# Tuning a nanobody against nucleoid-associated protein KKC06_04310

Target, nucleoid-associated protein KKC06_04310: MFNKIKQIKDMRNQASQIKQTLAEESVHAESAGGRVNIVMDGNMETLSIEINPELLTSEKKEELENAIKEAVNSAIKKAQRAMAMKIQGMGGLNMPGL

Starting nanobody, numbered sequentially along the chain: QVQLVESGGGMVQPGGSLRLSCAASGFTFSSSPMSWVRRAPGKGPEWVSTIINIDDSTSYADSVKGRFTISRDNAKNTLYLQMNSLKPEDTALYYCTALASFEDGGETLHLLYWGQGTQVTVSS

Predicted structure:
Amino acid sequence: MFNKIKQIKDMRNQASQIKQTLAEESVHAESAGGRVNIVMDGNMETLSIEINPELLTSEKKEELENAIKEAVNSAIKKAQRAMAMKIQGMGGLNMPGL
Amino acid sequence: QVQLVESGGGMVQPGGSLRLSCAASGFTFSSSPMSWVRRAPGKGPEWVSTIINIDDSTSYADSVKGRFTISRDNAKNTLYLQMNSLKPEDTALYYCTALASFEDGGETLHLLYWGQGTQVTVSS
């Protein structure tokens, strides 16, 4: 006999715990010589984007677009590494014990 | 519904080899970090190895470095652990685990999923 309401509540509690744990991790990526900076957490939520104003001209459009692409991809890789490291610390969470 | 099913465990002599498999379904396999975790009799869980989804980079616990190799086949949705030079200390129940993501109300959430484990016994 399954208690669907309890199962759904338990899944949401676990997801909340994992979200809080991953939010404690922040990663930083930069591009364009430090003129584009992106911070993400372990949930891959973007926390900030900072762009040097010299890149905010029509002449720099392509440079800025490439820099953002580079910084975002780098931040995603770093966030996934941070997530993988946190799996190590979550080794007992809902592990089959019975 | 996520499923992780381990296989390939068994009894082996010290120095022997085993290859564990973990068949996965119900989530985007290639987008999830995956790990092997083991639990020896009377001990808590011990992380063994992790493979990262984005570039397949790998990491290992010091106790297994050079002897174990984690890998995956995205076409088959299968995670592997090649275990060589096995020692009695490697005796444990081996679990595969995945950190899968899903959307709830515009928010990305993660759940840690476990298989049921496969027993590895190394005895002299």

All structures and binding effects here come from computation rather than measurement.

## Trial 1: I54L + S57R

I54L + S57R leaves predicted affinity about the same, so the starting design remains the running best. In the binder's CDR2, Leu54 gives up isoleucine's contact with target Lys77. Arg57 lies against target Arg81, which serine only grazed, but repulsion between the positive charges may offset that added packing.

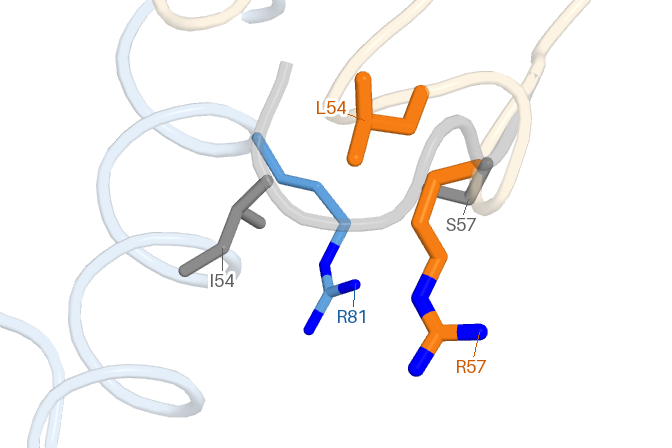
I54L + S57R near target Arg81, with the old binder overlaid on the new pose, old side chains gray, new ones orange and target residues blue. Throughout, dashed lines are the polar contacts of just the one model drawn; the text goes by what most predictions agree on, which may be fewer bonds.

## Trial 2: S57F + H110F

S57F + H110F is predicted to improve binding and becomes the running best. Phe57 rests against target Arg81 without adding charge. In CDR3, Phe110 keeps histidine's contacts with target Leu22 and Met83 and also reaches loop residues Asn43 and Met44. A nonpolar ring plausibly suits this largely hydrophobic patch, though either mutation could supply the gain. Binder Asn53 loses its hydrogen bond to target Gln80.

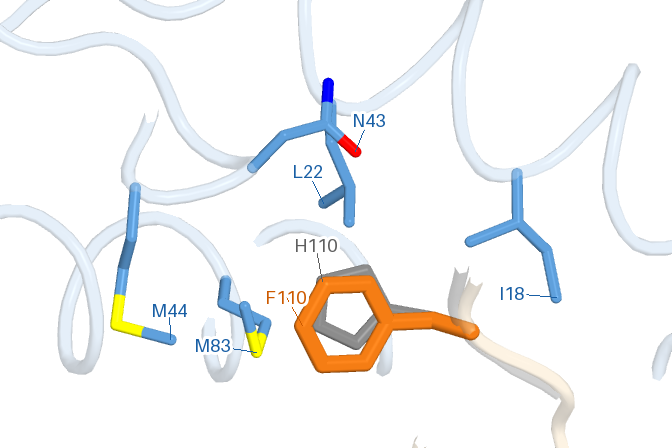
H110F among target Leu22, Asn43, Met44 and Met83.

## Trial 3: S32K + P33F

Adding S32K + P33F gives a better predicted binder, and both CDR1 mutations carry forward. Ser32 had no lasting contact, whereas Lys32 lies along target Met44, Gln80 and Met83. Phe33 extends proline's contact with target Met83 to Ala84 and Ile87. Fuller coverage of this helix face probably helps, although the two contributions cannot be separated.

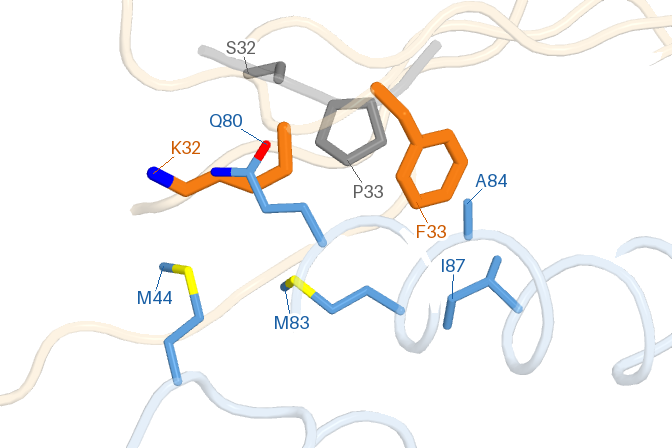
S32K + P33F beside target Met44, Gln80, Met83, Ala84 and Ile87.

## Trial 4: T50S + I54V

Predicted affinity is lower with T50S + I54V, and the pair is dropped. In CDR2, Ser50 hydrogen-bonds to target Gln88, which threonine only brushed. The shorter Val54 keeps target Lys77 and Gln80 but loses Ile76. Binder Phe33 and Phe110 also shed contacts, so lost packing may outweigh the new bond.

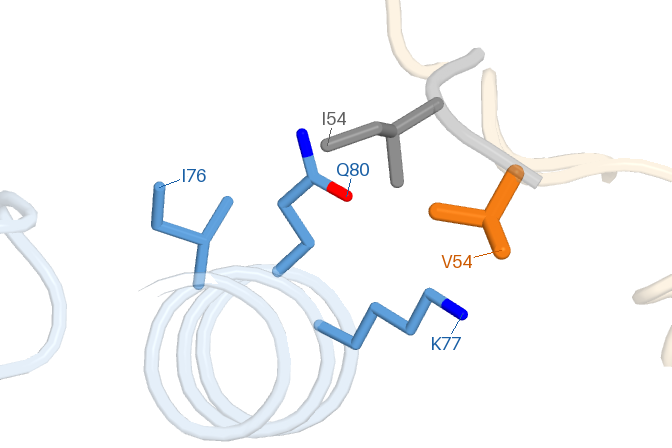
I54V beside target Ile76, Lys77 and Gln80.

## Trial 5: S59L + L109M

The S59L + L109M variant is expected to be a much weaker binder and is discarded. Leu59 trades serine's faint contact with target Gln88 for Ala84 and Met85, while Met109 keeps target Ala15 and adds Lys19. These gains do not explain the drop, though binder Lys32 separating from target Met44 and Met83 may contribute.

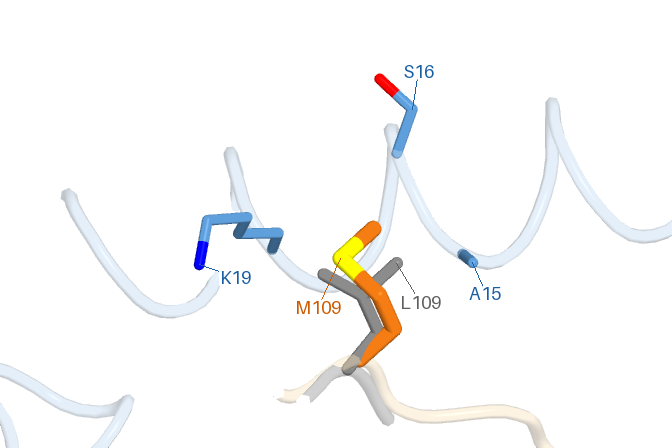
L109M near target Ala15, Ser16 and Lys19.

## Trial 6: L99I + L111N

L99I + L111N is predicted to impair binding and is not kept. In CDR3, Leu99 spanned target Ile18, Met83 and Ile87, but the differently branched Ile99 reaches only Ile87. Asn111 exchanges packing against target Met11 and Ala15 for hydrogen bonds to Gln14 and the Met11 backbone. Those bonds may not repay the cost of taking an amide out of water.

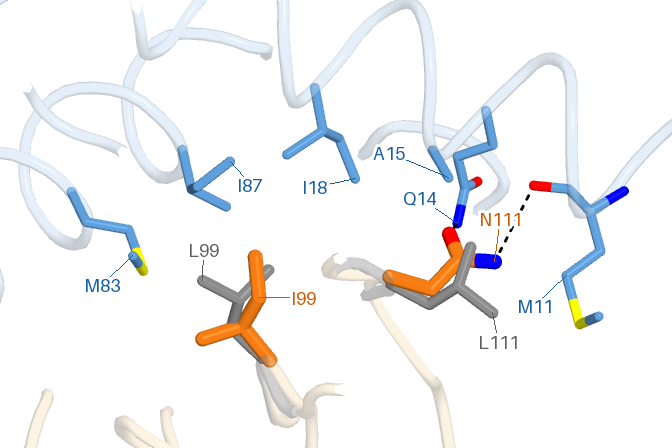
L99I + L111N with target Met11, Gln14, Ala15, Ile18, Met83 and Ile87.

## Trial 7: D55Y + L109F

With D55Y + L109F, the nanobody is predicted to bind far more weakly, so the running best stands. Tyr55 replaces aspartate's salt bridge to target Arg81 with packing and a backbone hydrogen bond at Lys77, and neighboring binder Ile54 loses its contacts. Phe109 adds target Lys19 to Ala15. The CDR2 disruption is a plausible cause, but the bulkier Phe109 cannot be excluded.

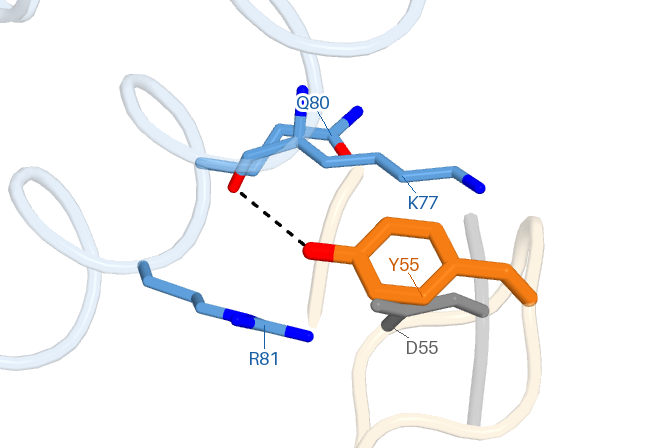
D55Y beside target Lys77, Gln80 and Arg81.

## Trial 8: N53T + I54E

N53T + I54E makes a poorer predicted binder and is set aside. Asn53 skimmed target Gln80, and Ile54 lay against Ile76, Lys77 and Gln80. Neither replacement holds a steady contact. Despite the positive residues on this helix, Glu54 finds no salt bridge that might compensate.

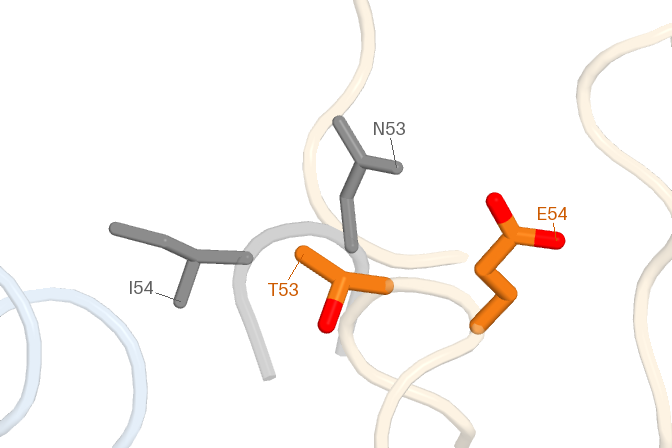
N53T + I54E with the old binder overlaid on the new pose and no target residue close enough to draw.

## Trial 9: F57Q + L111Y

Predicted affinity is essentially unchanged by F57Q + L111Y, and the running best stays. Gln57 still lies against target Arg81, while Tyr111 keeps target Met11 and Gln14 but loses Ala15. Position 57 apparently needs no ring, which points tentatively to Phe110 for the gain in trial 2.

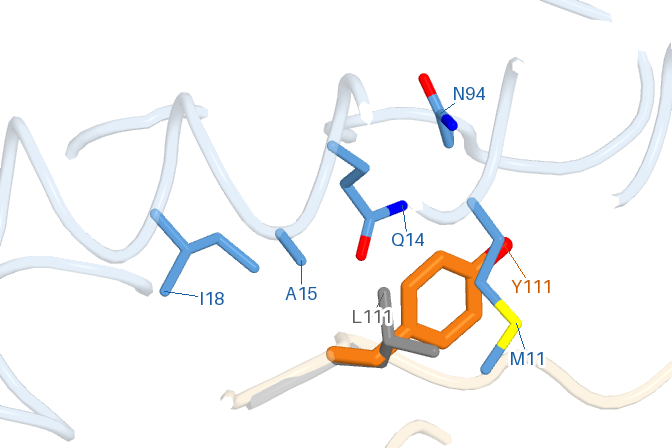
L111Y near target Met11, Gln14, Ala15, Ile18 and Asn94.

## Trial 10: L111M + L112Q

L111M + L112Q is predicted to impair binding severely and is dropped. Met111 retains target Met11 and Gln14, as the tolerated tyrosine did. Leu112 packed against target Ile87 and hydrogen-bonded through its backbone to Gln14, whereas Gln112 only grazes them. Placing a polar side chain at this hydrophobic contact is therefore the likelier cause.

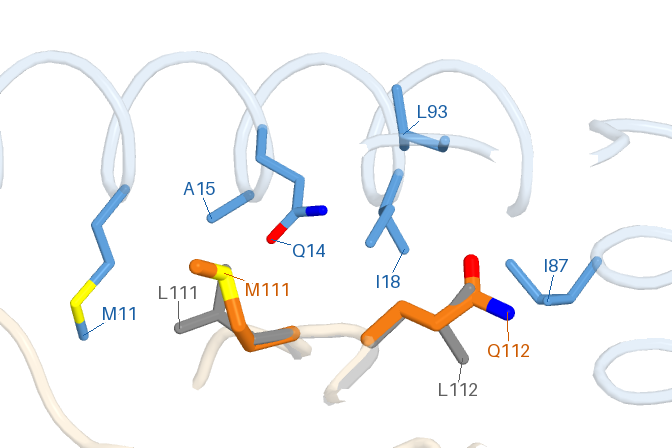
L111M + L112Q with target Met11, Gln14, Ile18, Ile87 and Leu93.

## Trial 11: L109M + L111Y

The L109M + L111Y variant is predicted to bind about as tightly as the running best, which is retained. Met109 again adds target Lys19, and Tyr111 again loses target Ala15. Methionine's tolerance here suggests that S59L, alone or in combination, drove the loss in trial 5.

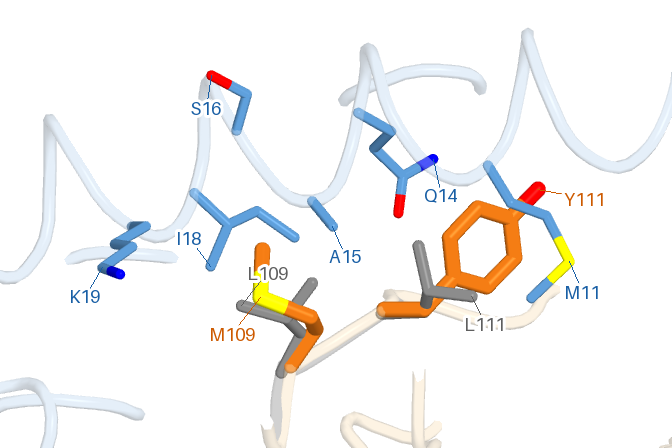
L109M + L111Y along target Met11, Gln14, Ala15 and Lys19.

## Trial 12: T50N + F110L

A weaker binder is expected from T50N + F110L, so neither mutation is kept. Asn50 gains a hydrogen bond to target Gln88. Leu110 loses the ring's contacts with target Asn43 and Met83, merely brushing Ala15, Ile18 and Leu22, and may fill this patch poorly. The salt bridge from binder Glu107 to target Lys19 also disappears.

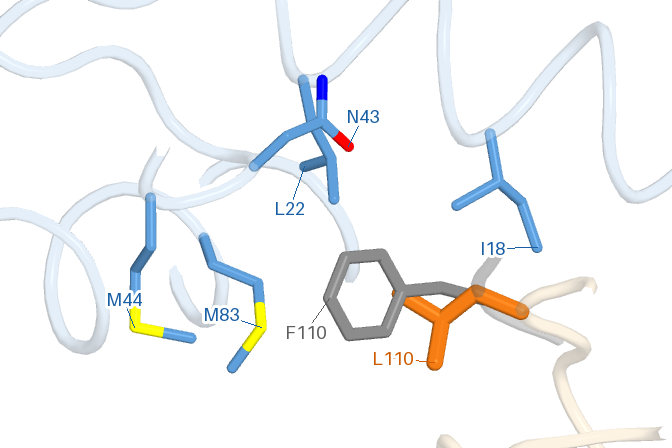
F110L among target Ile18, Leu22, Asn43, Met44 and Met83.

## Trial 13: T50H + L111N

T50H + L111N lowers predicted affinity and is discarded. His50 settles against target Ala84, which threonine hardly reached. Asn111 again swaps leucine's packing for hydrogen bonds to target Met11 and Gln14. Both Asn111 variants and every replacement of Thr50 fare worse, but always alongside another mutation, so the cause stays uncertain.

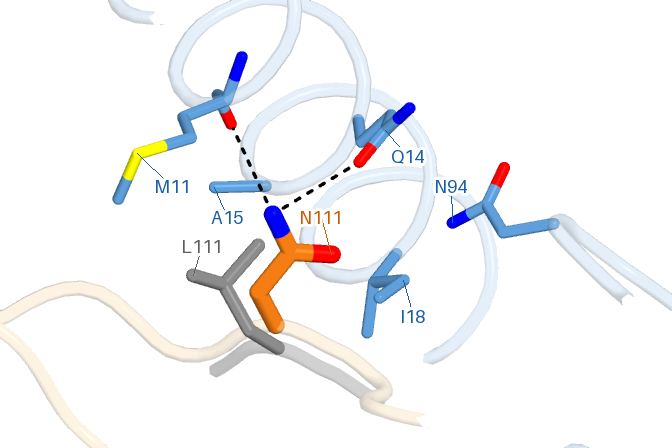
L111N near target Met11, Gln14, Ala15 and Ile18.

## Trial 14: F33L + D55Y

F33L + D55Y yields a far poorer predicted binder, leaving the running best in place. Leu33 keeps target Met83 and Ala84 but falls short of Ile87. Tyr55 lies against target Lys77 and Gln80, without the salt bridge to Arg81. Both Tyr55 variants fall sharply, suggesting that this charge pair matters.

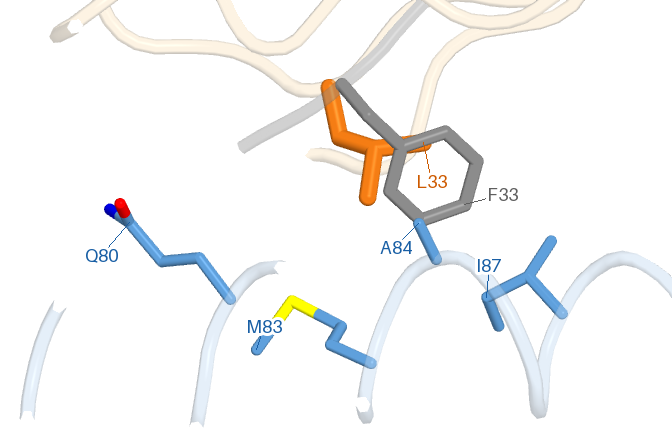
F33L beside target Gln80, Met83, Ala84 and Ile87.

## Trial 15: S31I + I52M

With S31I + I52M, predicted affinity is higher, and this design becomes the running best. Binder position 31 has no persistent target contact before or after. Met52 meets target Gln80, Arg81 and Ala84, just as isoleucine did. Flexible methionine may fit the helix more comfortably, but the contacts do not explain the gain.

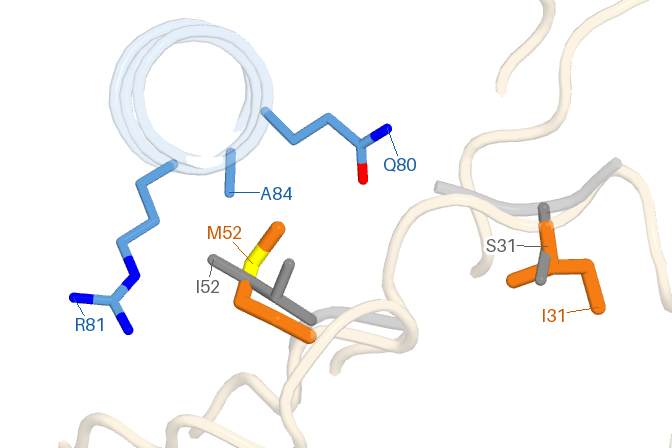
S31I + I52M with target Gln80, Arg81 and Ala84.

## Trial 16: F57V + L111A

F57V + L111A gives a comparable predicted binder and is not carried forward. Val57 only skims target Arg81, and Ala111 replaces leucine's packing with faint contacts at target Met11, Gln14 and Ile18. Bulk seems dispensable at both positions, so any penalty from Asn111 more likely reflects polarity than lost packing.

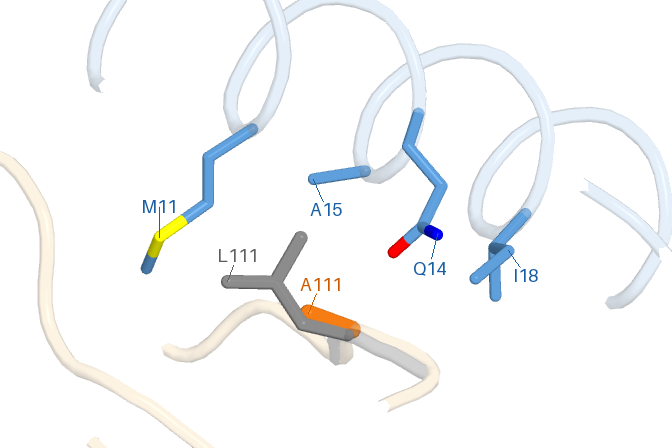
L111A near target Met11, Gln14, Ala15 and Ile18.

## Trial 17: M52Y + I54Q

The M52Y + I54Q variant is predicted to bind much more weakly and is dropped. Tyr52 retains target Gln80, Arg81 and Ala84, while Gln54 keeps target Gln80 but loses Lys77. A rigid ring or a polar amide may suit this surface poorly, though the small contact changes hardly account for so large a loss.

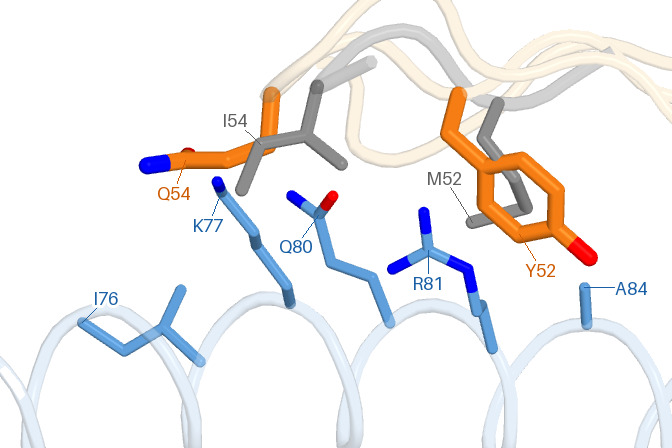
M52Y + I54Q beside target Ile76, Lys77, Gln80, Arg81 and Ala84.

## What this target wants from a binder

The overall best design, from trial 15, carries S31I + S32K + P33F + I52M + S57F + H110F and is predicted to bind far more tightly than the starting nanobody.

Final sequence: QVQLVESGGGMVQPGGSLRLSCAASGFTFSIKFMSWVRRAPGKGPEWVSTIMNIDDFTSYADSVKGRFTISRDNAKNTLYLQMNSLKPEDTALYYCTALASFEDGGETLFLLYWGQGTQVTVSS

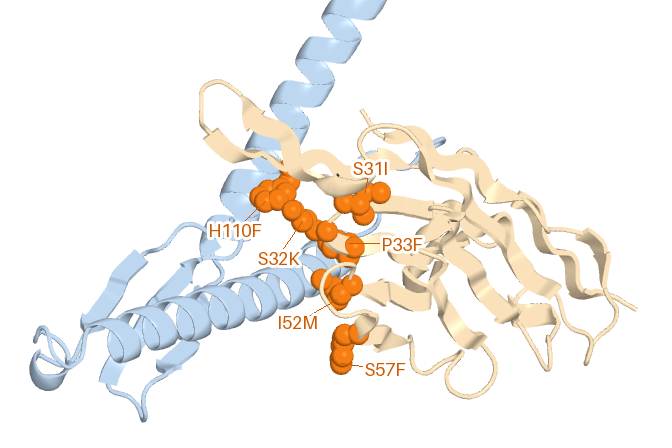
The final complex, with the target pale blue, the binder pale orange and side chains that differ from the start as orange spheres.

The predictions favor hydrophobic coverage of target Met83, Ala84 and Ile87, using phenylalanine at binder positions 33 and 110, leucine at 99 and 112, and the long side chains of Lys32 and Met52. They also favor keeping binder Asp55 paired with target Arg81, with an aliphatic residue at position 54. The best design retains the salt bridge from binder Glu107 to target Lys19, and untested framework residues, including Pro45, Tyr95 and Trp114, hold the target loop around Met95.

Binder positions 57 and 111 accept varied sizes. The predictions disfavor Tyr55, Gln112, Asn111, Leu59, Tyr52, polar residues at 54, replacing Thr50, and shrinking Phe33 or Phe110. Because the mutations come in pairs, each preference is an inference. Across these trials, new hydrogen bonds gained at the expense of packing or a salt bridge do not raise predicted affinity.